# Reworking a Minibinder Against Pcc1, Mutation by Mutation

The target was the transcription factor Pcc1 from the archaeon Thermofilum pendens, possibly a single domain of it. Pcc1 proteins are best known as subunits of the KEOPS complex, which takes part in tRNA modification.

Target sequence: MHASCACVSKSGAPLKAVVRVLGTEEEVSIIYRSLKPETEEVPRYRSKVSLSVEGGSLTLTIVSSKVSSLRASLNTYSRILLALLEIQGVVGEGARLRDSPPE

The site combined three surfaces. The target strand from L15 to L22 offered its backbone for pairing. A short helix, E26 to E38, carried greasy I30 and L35 among charged E26, R33 and E38. A long helical stretch, V67 to E93, presented L70, L74, L82, I87, V90 and V91, with R71, R79 and E86 between them.

The binder was an 84-residue minibinder.

Starting design: NSKAKLTLPARSKGQVMEIELDTPEKEAEELVKEIFRIYEKHPVNKEYIVEIVYRVKNDDGNEAYQRLIKRVIDALEELKEAKQ

Its second strand, around Q15 to T23, paired with the target strand. Its first helix lay over target residues V67 to L82, its second reached I87 and V90, and its third ran along the short target helix. Each variant below was built on the running best, which at first was this design. Structures and binding effects alike were judged in silico, from a model's view of the interface, and never measured.

## 1. I49V and E51V

This variant changed two residues of the binder's second helix, and the pair was computed to be strongly unfavorable. The starting design stayed the running best. Binder I49 had packed against target I87 and V90, while E51 had no steady contact with the target. The model could not place the variant with confidence, so its new contacts are unknown. Valine is smaller than isoleucine and may have filled the greasy patch less well, but that is a modest change for so large a drop.

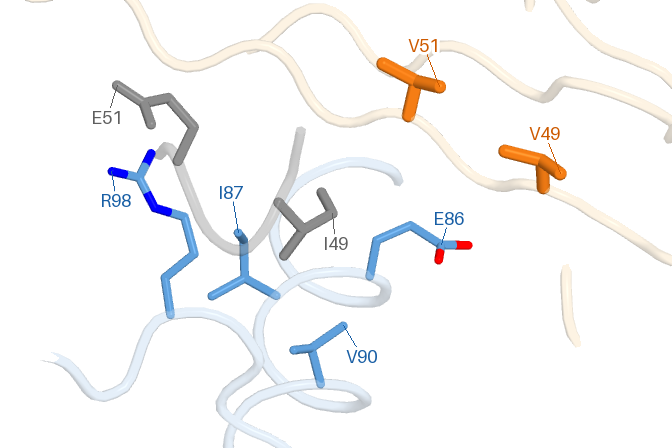
Binder mutations I49V and E51V near target I87 and V90, with the old side chains in gray, the new ones in orange and the target's residues in blue, laid onto the earlier design's pose. Each close-up shows one of several predicted models, with close polar atoms joined by dashes; only those that persist from model to model count as bonds in the text.

## 2. Q15L and R71E

Here one mutation fell in the loop leading into the binder's second strand and the other in its third helix. Together they were computed to be strongly unfavorable, and the running best did not change. Q15 had packed on target E27 and L85 and hydrogen-bonded to Q88. R71 had formed a salt bridge with target E38, and its side chain had also bonded to the backbone of S34. No reliable placement emerged for the variant. A likely contributor is charge: R71E would set a negative group near the negative E38.

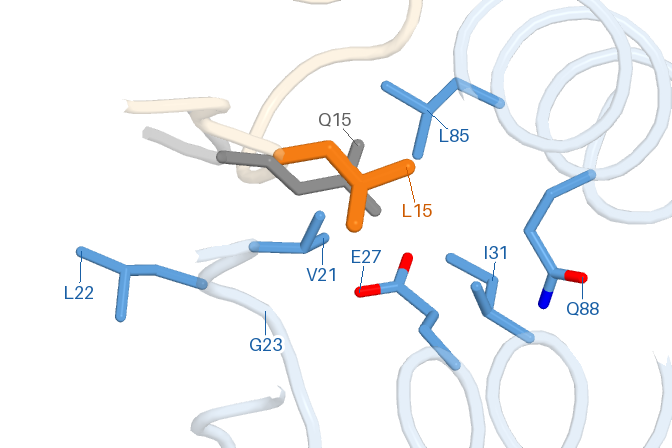
Binder mutation Q15L beside target E27, L85 and Q88.

## 3. L21M and E51A

The next variant altered the binder's second strand and, again, position 51. It was computed to be strongly unfavorable, leaving the running best in place. L21 had packed on target A17, and E51 had touched nothing steadily. The predicted pose was too uncertain to show what replaced them. Methionine is also greasy and similar in size to leucine, so the known contacts do not explain the size of this loss.

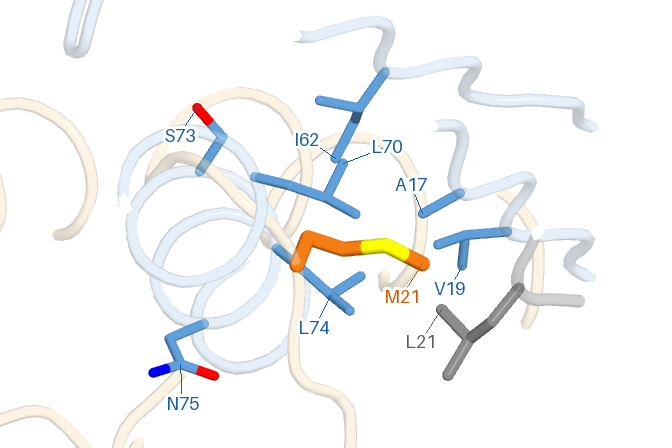
Binder mutations L21M and E51A, with L21M near target A17 and L74, laid onto the earlier design's pose.

## 4. E20T, L21K and I69A

Two neighbors in the binder's second strand changed along with one residue of its third helix. The combination was computed to be strongly unfavorable, and the running best was kept. E20 had paired backbone to backbone with target V18, L21 had packed on A17, and I69 had packed on I87. Again the model settled on no dependable pose. One plausible reason is the loss of greasy surface, since lysine brings a charge to A17 and alanine is much smaller than isoleucine. The three effects cannot be separated.

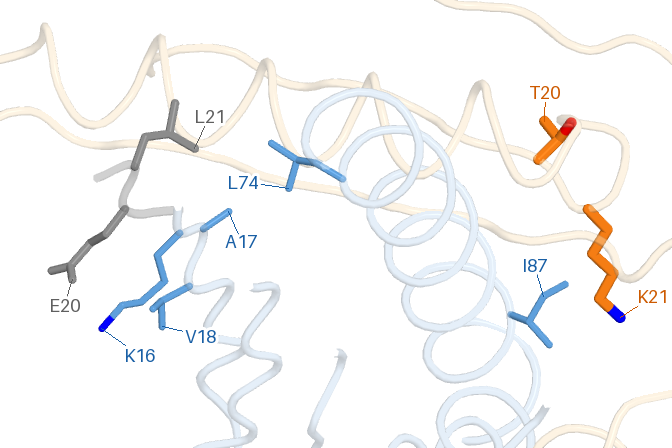
Binder mutations L21K and E20T near target A17, V18 and K16, laid onto the earlier design's pose.

## 5. L31M and E34D

Both mutations sat on the binder's first helix, facing the target's long helix. This variant was computed to be favorable and became the running best. L31 had packed only on target R71; M31 reached L70 and L74 as well. E34 had packed on R71 and hydrogen-bonded to N75; D34 kept the bond to N75, packed on it, and formed a salt bridge with R71. Elsewhere, binder I19 gained packing on L74, V53 gained packing on V91, and H42 gained a side-chain hydrogen bond to the backbone of A83. The wider greasy contact and the paired opposite charges plausibly helped, though neither mutation was tested alone.

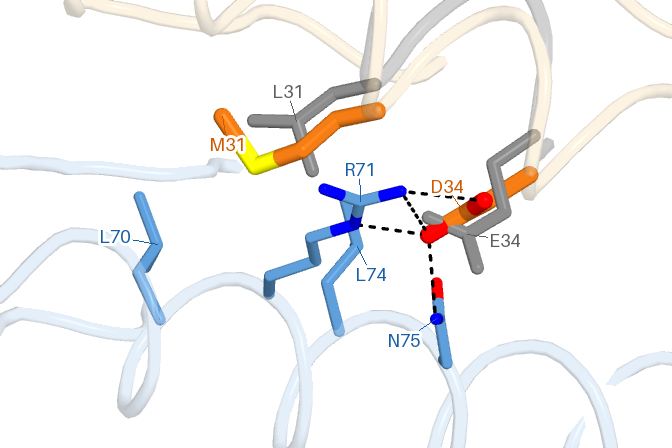
Binder mutations L31M and E34D beside target L70, R71, L74 and N75.

## 6. I19M and L79F

One mutation was in the binder's second strand, the other near the end of its third helix. The result was computed to be strongly unfavorable, so the running best held. Binder M19 still packed on target V19 but lost L74. F79 kept E26 and picked up S29, but lost I30. Farther away, binder V53 let go of I87 and V91, and H42 lost its bond to the backbone of L82, while V44 gained packing on E86. The lost greasy contacts probably mattered, though the blame cannot be divided between the two mutations.

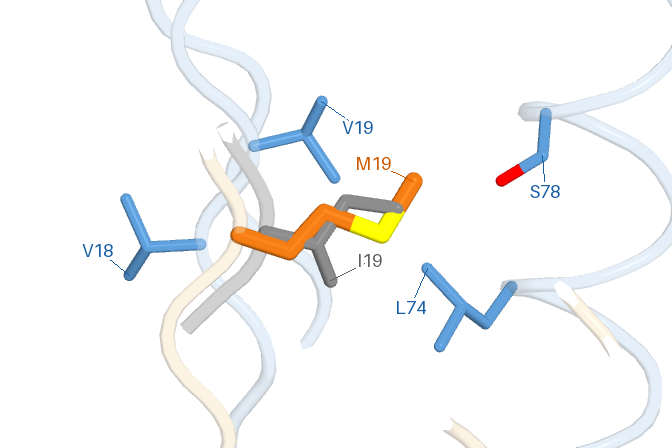
Binder mutation I19M near target V19, L74 and S78.

## 7. S12N, L21D and K83Y

These mutations were spread over a binder loop, the second strand and the third helix. Their combination was computed to be strongly unfavorable and was not carried forward. S12 had made only marginal contact with target L85 and G89, L21 had packed on A17, and K83 had formed a salt bridge with E26. The variant's pose was not trustworthy enough to read new contacts. Charge offers a reasonable inference: aspartate is a poor replacement for a greasy leucine, and tyrosine lacks the positive charge that had faced E26.

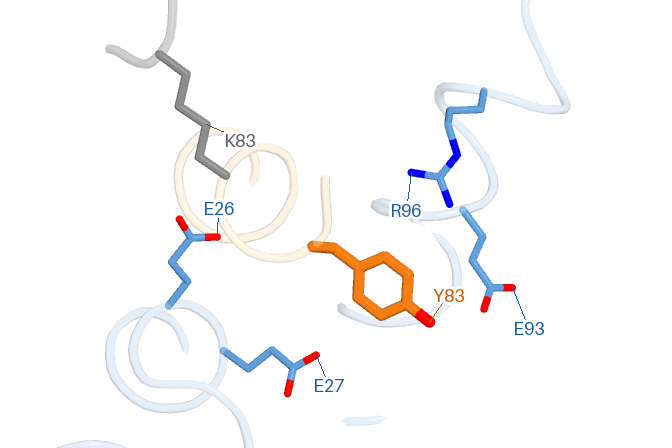
Binder mutation K83Y near target E26 and E27, laid onto the earlier design's pose.

## 8. Q15M, L68D and K83N

This time the mutations touched the loop at position 15 and two sites on the binder's third helix. The variant was computed to be unfavorable, and the running best remained. M15 still packed on target E27 and L85, and packed on Q88 where Q15 had hydrogen-bonded to it. D68 lost everything L68 had provided: packing on L35, E38, I80 and L84, and a backbone hydrogen bond to S34. N83 lost the salt bridge with E26. The whole pose also shifted, costing H42 its contacts with L82. A charged aspartate in place of a greasy leucine is a likely part of the problem, but not an isolated one.

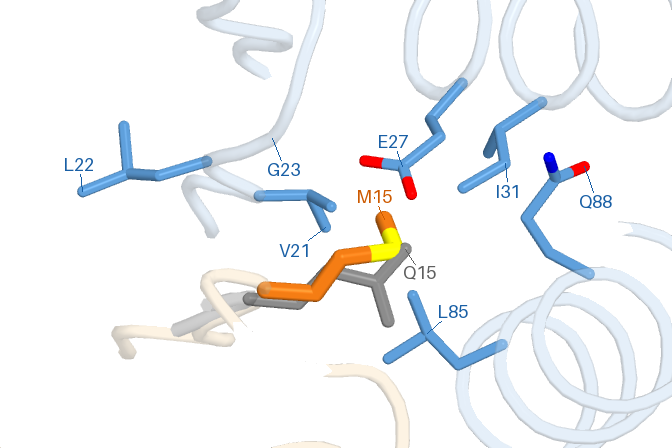
Binder mutation Q15M beside target E27, L85 and Q88.

## 9. E18I, D22E and H42I

Two strand residues and one loop residue of the binder changed together. The variant was computed to be favorable and became the new running best. I18 kept the backbone pairing with target R20 and added packing on L22. E22 kept the contacts D22 had made with K16. I42 gave up the side-chain hydrogen bonds to the backbone of L82 and A83 but still packed on both, and on E86. Nearby, binder R11 and S12 gained hydrogen bonds to E86, while V16 lost its packing on L22 and V53 its packing on I87. Greasy isoleucine seems to suit L22 and the L82–A83 patch, although the three mutations were never separated.

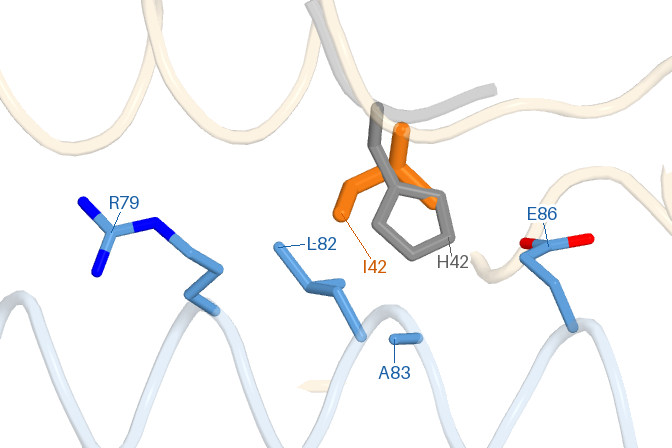
Binder mutation H42I beside target L82, A83 and E86.

## 10. I18W, E27Y and Y54I

This variant revisited position 18 and also changed the binder's first and second helices. It was computed to be strongly unfavorable, so the running best stood. I18 had packed on target L22 and paired with R20, E27 had packed on V67, and Y54 had packed on P101. No firm pose was predicted afterward. Size may be part of the reason, as tryptophan is far bulkier than isoleucine, but any of the three could have contributed.

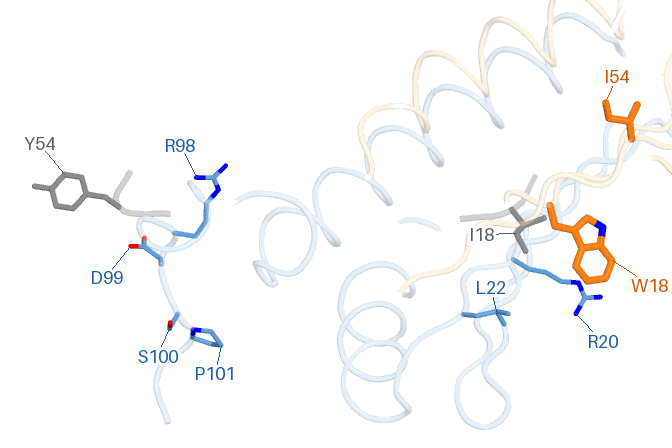
Binder mutations I18W and Y54I, near target L22 and P101 respectively.

## 11. I19V, E20D and L68A

Two adjacent strand residues and one residue of the binder's third helix were altered. Together they were computed to be strongly unfavorable, and the running best was retained. I19 had packed on target V19 and L74, and E20 had paired with the backbone of V18. L68 had covered L35, E38, I80 and L84. The model gave no clear placement for the variant. Alanine is much smaller than leucine, so lost packing at position 68 is a sensible suspicion, not a proven cause.

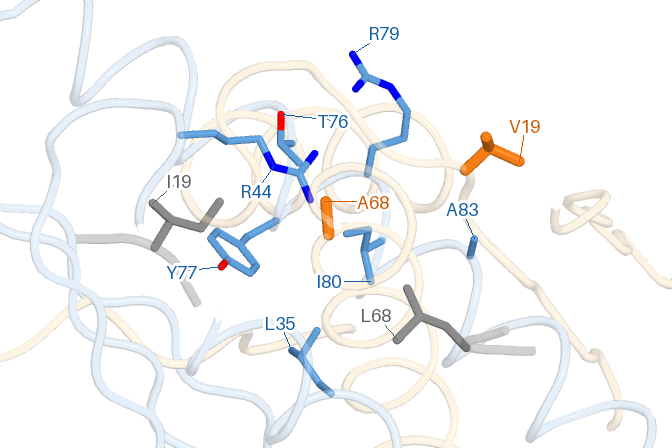
Binder mutations L68A and I19V, with L68A near target L35 and I80, laid onto the earlier design's pose.

## 12. I19V and E30R

The valine at position 19 returned, now joined by a mutation on the binder's first helix. This variant was computed to be favorable and replaced the running best. V19 kept the packing on target V19 and L74. E30 had made only slight contact with R71, whereas R30 packed on it, despite the like charges lying close together. Like charges normally repel, so the added packing may have outweighed that cost. The contacts do not settle the matter.

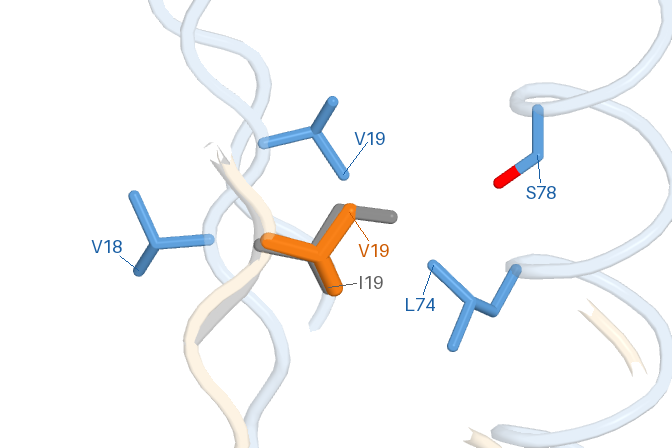
Binder mutation I19V near target V19 and L74.

## 13. Q15L, G61Y and I73L

Position 15 changed again, together with a binder loop residue and one on the third helix. The variant was computed to be unfavorable and was set aside. L15 packed on target E27, L85 and Q88, but the hydrogen bond to Q88 was gone. Y61, like G61, touched nothing steadily. L73 gained packing on V91, yet V53 lost its own. Leucine's side chain cannot hydrogen-bond, which may explain part of the loss.

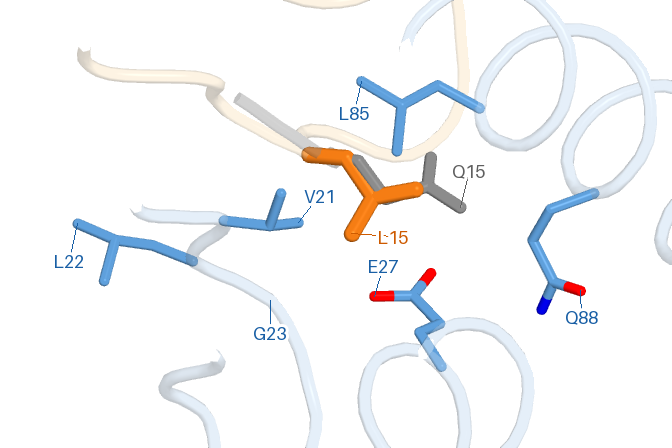
Binder mutation Q15L beside target E27, L85 and Q88.

## 14. Q15L, E27D and I73L

Here E27D, on the binder's first helix, accompanied the two leucines. The combination was computed to be strongly unfavorable, leaving the running best untouched. L15 packed on target V21, E27 and L85 without the bond to Q88. D27 still packed on V67, and L73 found no steady contact. The pose shifted: M17 lost S78 and L81, and R11 lost its backbone bond to E86, though E22 gained a salt bridge with K16. Aspartate is shorter than glutamate, which may have contributed to the rearrangement.

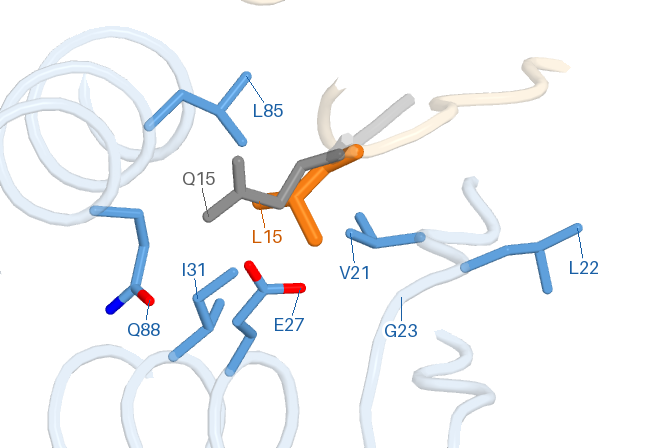
Binder mutation Q15L beside target V21, E27 and L85.

## 15. Q15L and I73L

With only the two leucines present, the variant was computed to be unfavorable, and the running best was unchanged. L15 packed on target E27 and L85 but lost Q88 altogether. L73 packed on V91, and K46 gained a salt bridge with E93. Against that, I49 lost I87, V53 lost V91 and Y65 lost R79. The missing polar contact with Q88 again offers a plausible reason. The preceding variant differed only by E27D and fared worse, which points to a cost for that mutation in this setting.

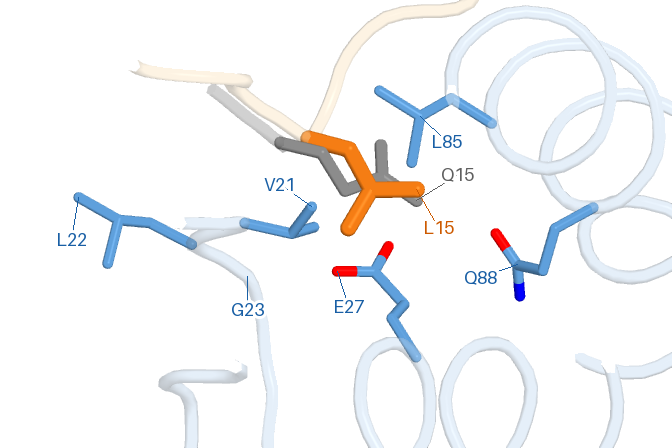
Binder mutation Q15L beside target E27 and L85.

## 16. Q15L and K83P

This variant paired the leucine at position 15 with a proline near the end of the binder's third helix. It too was computed to be unfavorable, so it was not adopted. L15 packed on target E27, L85 and Q88 without the hydrogen bond. P83 made no steady contact, ending the salt bridge with E26. Y65 and V72 gained packing on I87, while I49 lost it. Proline carries no charge to answer E26, a likely part of the cost.

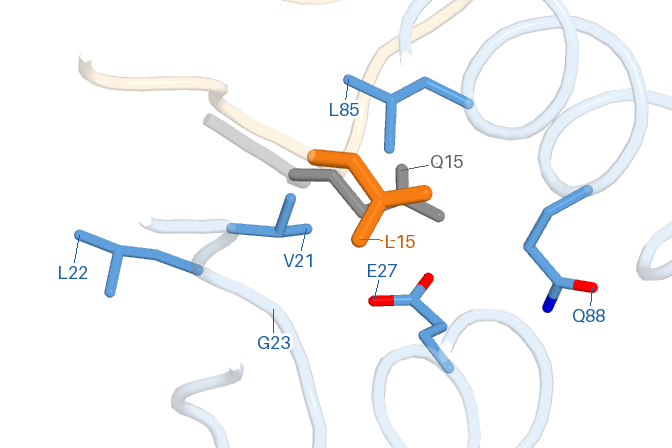
Binder mutation Q15L beside target E27, L85 and Q88.

The best design overall was therefore the one carrying E18I, I19V, D22E, E30R, L31M, E34D and H42I. Relative to the starting design, it was computed to be strongly favorable.

Final design: NSKAKLTLPARSKGQVMIVELETPEKEAERMVKDIFRIYEKIPVNKEYIVEIVYRVKNDDGNEAYQRLIKRVIDALEELKEAKQ

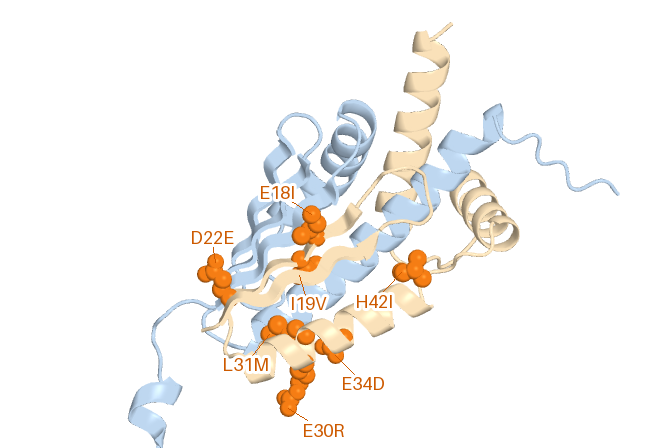
The whole final complex, with the target in pale blue, the binder in pale orange and the side chains that differ from the start as orange spheres.

## What this target wants from a binder

The predictions favored a binder strand that paired with the target's L15 to L22 edge and showed it modest greasy side chains. Isoleucine at 18 and valine at 19 both appeared in favorable variants, while tryptophan at 18 and methionine at 19 appeared only in unfavorable ones. Leucine at 21 is best kept: methionine, lysine and aspartate all accompanied large losses, though never alone.

On the first helix, M31 and D34 together suited the mix of greasy L70 and L74 with polar R71 and N75. Glutamate at 27 also looks worth keeping. Isoleucine at 42 suited L82 and A83, in company with other mutations.

The third helix needed both grease and charge. L68 covered L35, I80 and L84, and both of its replacements came in unfavorable variants. R71 and K83 answered the acidic E38 and E26, and no substitute at either position appeared in a favorable variant.

At position 15, the predictions favored glutamine, which can both pack on L85 and hydrogen-bond to Q88. Leucine and methionine could keep the packing but not the bond, and every variant carrying them was unfavorable.

What to avoid, then, is negative charge facing E38, lost positive charge near E26, and polar or undersized replacements where leucine or isoleucine covers a greasy patch. Most of these lessons come from mutations made together, so they are best treated as computed leanings to test one at a time.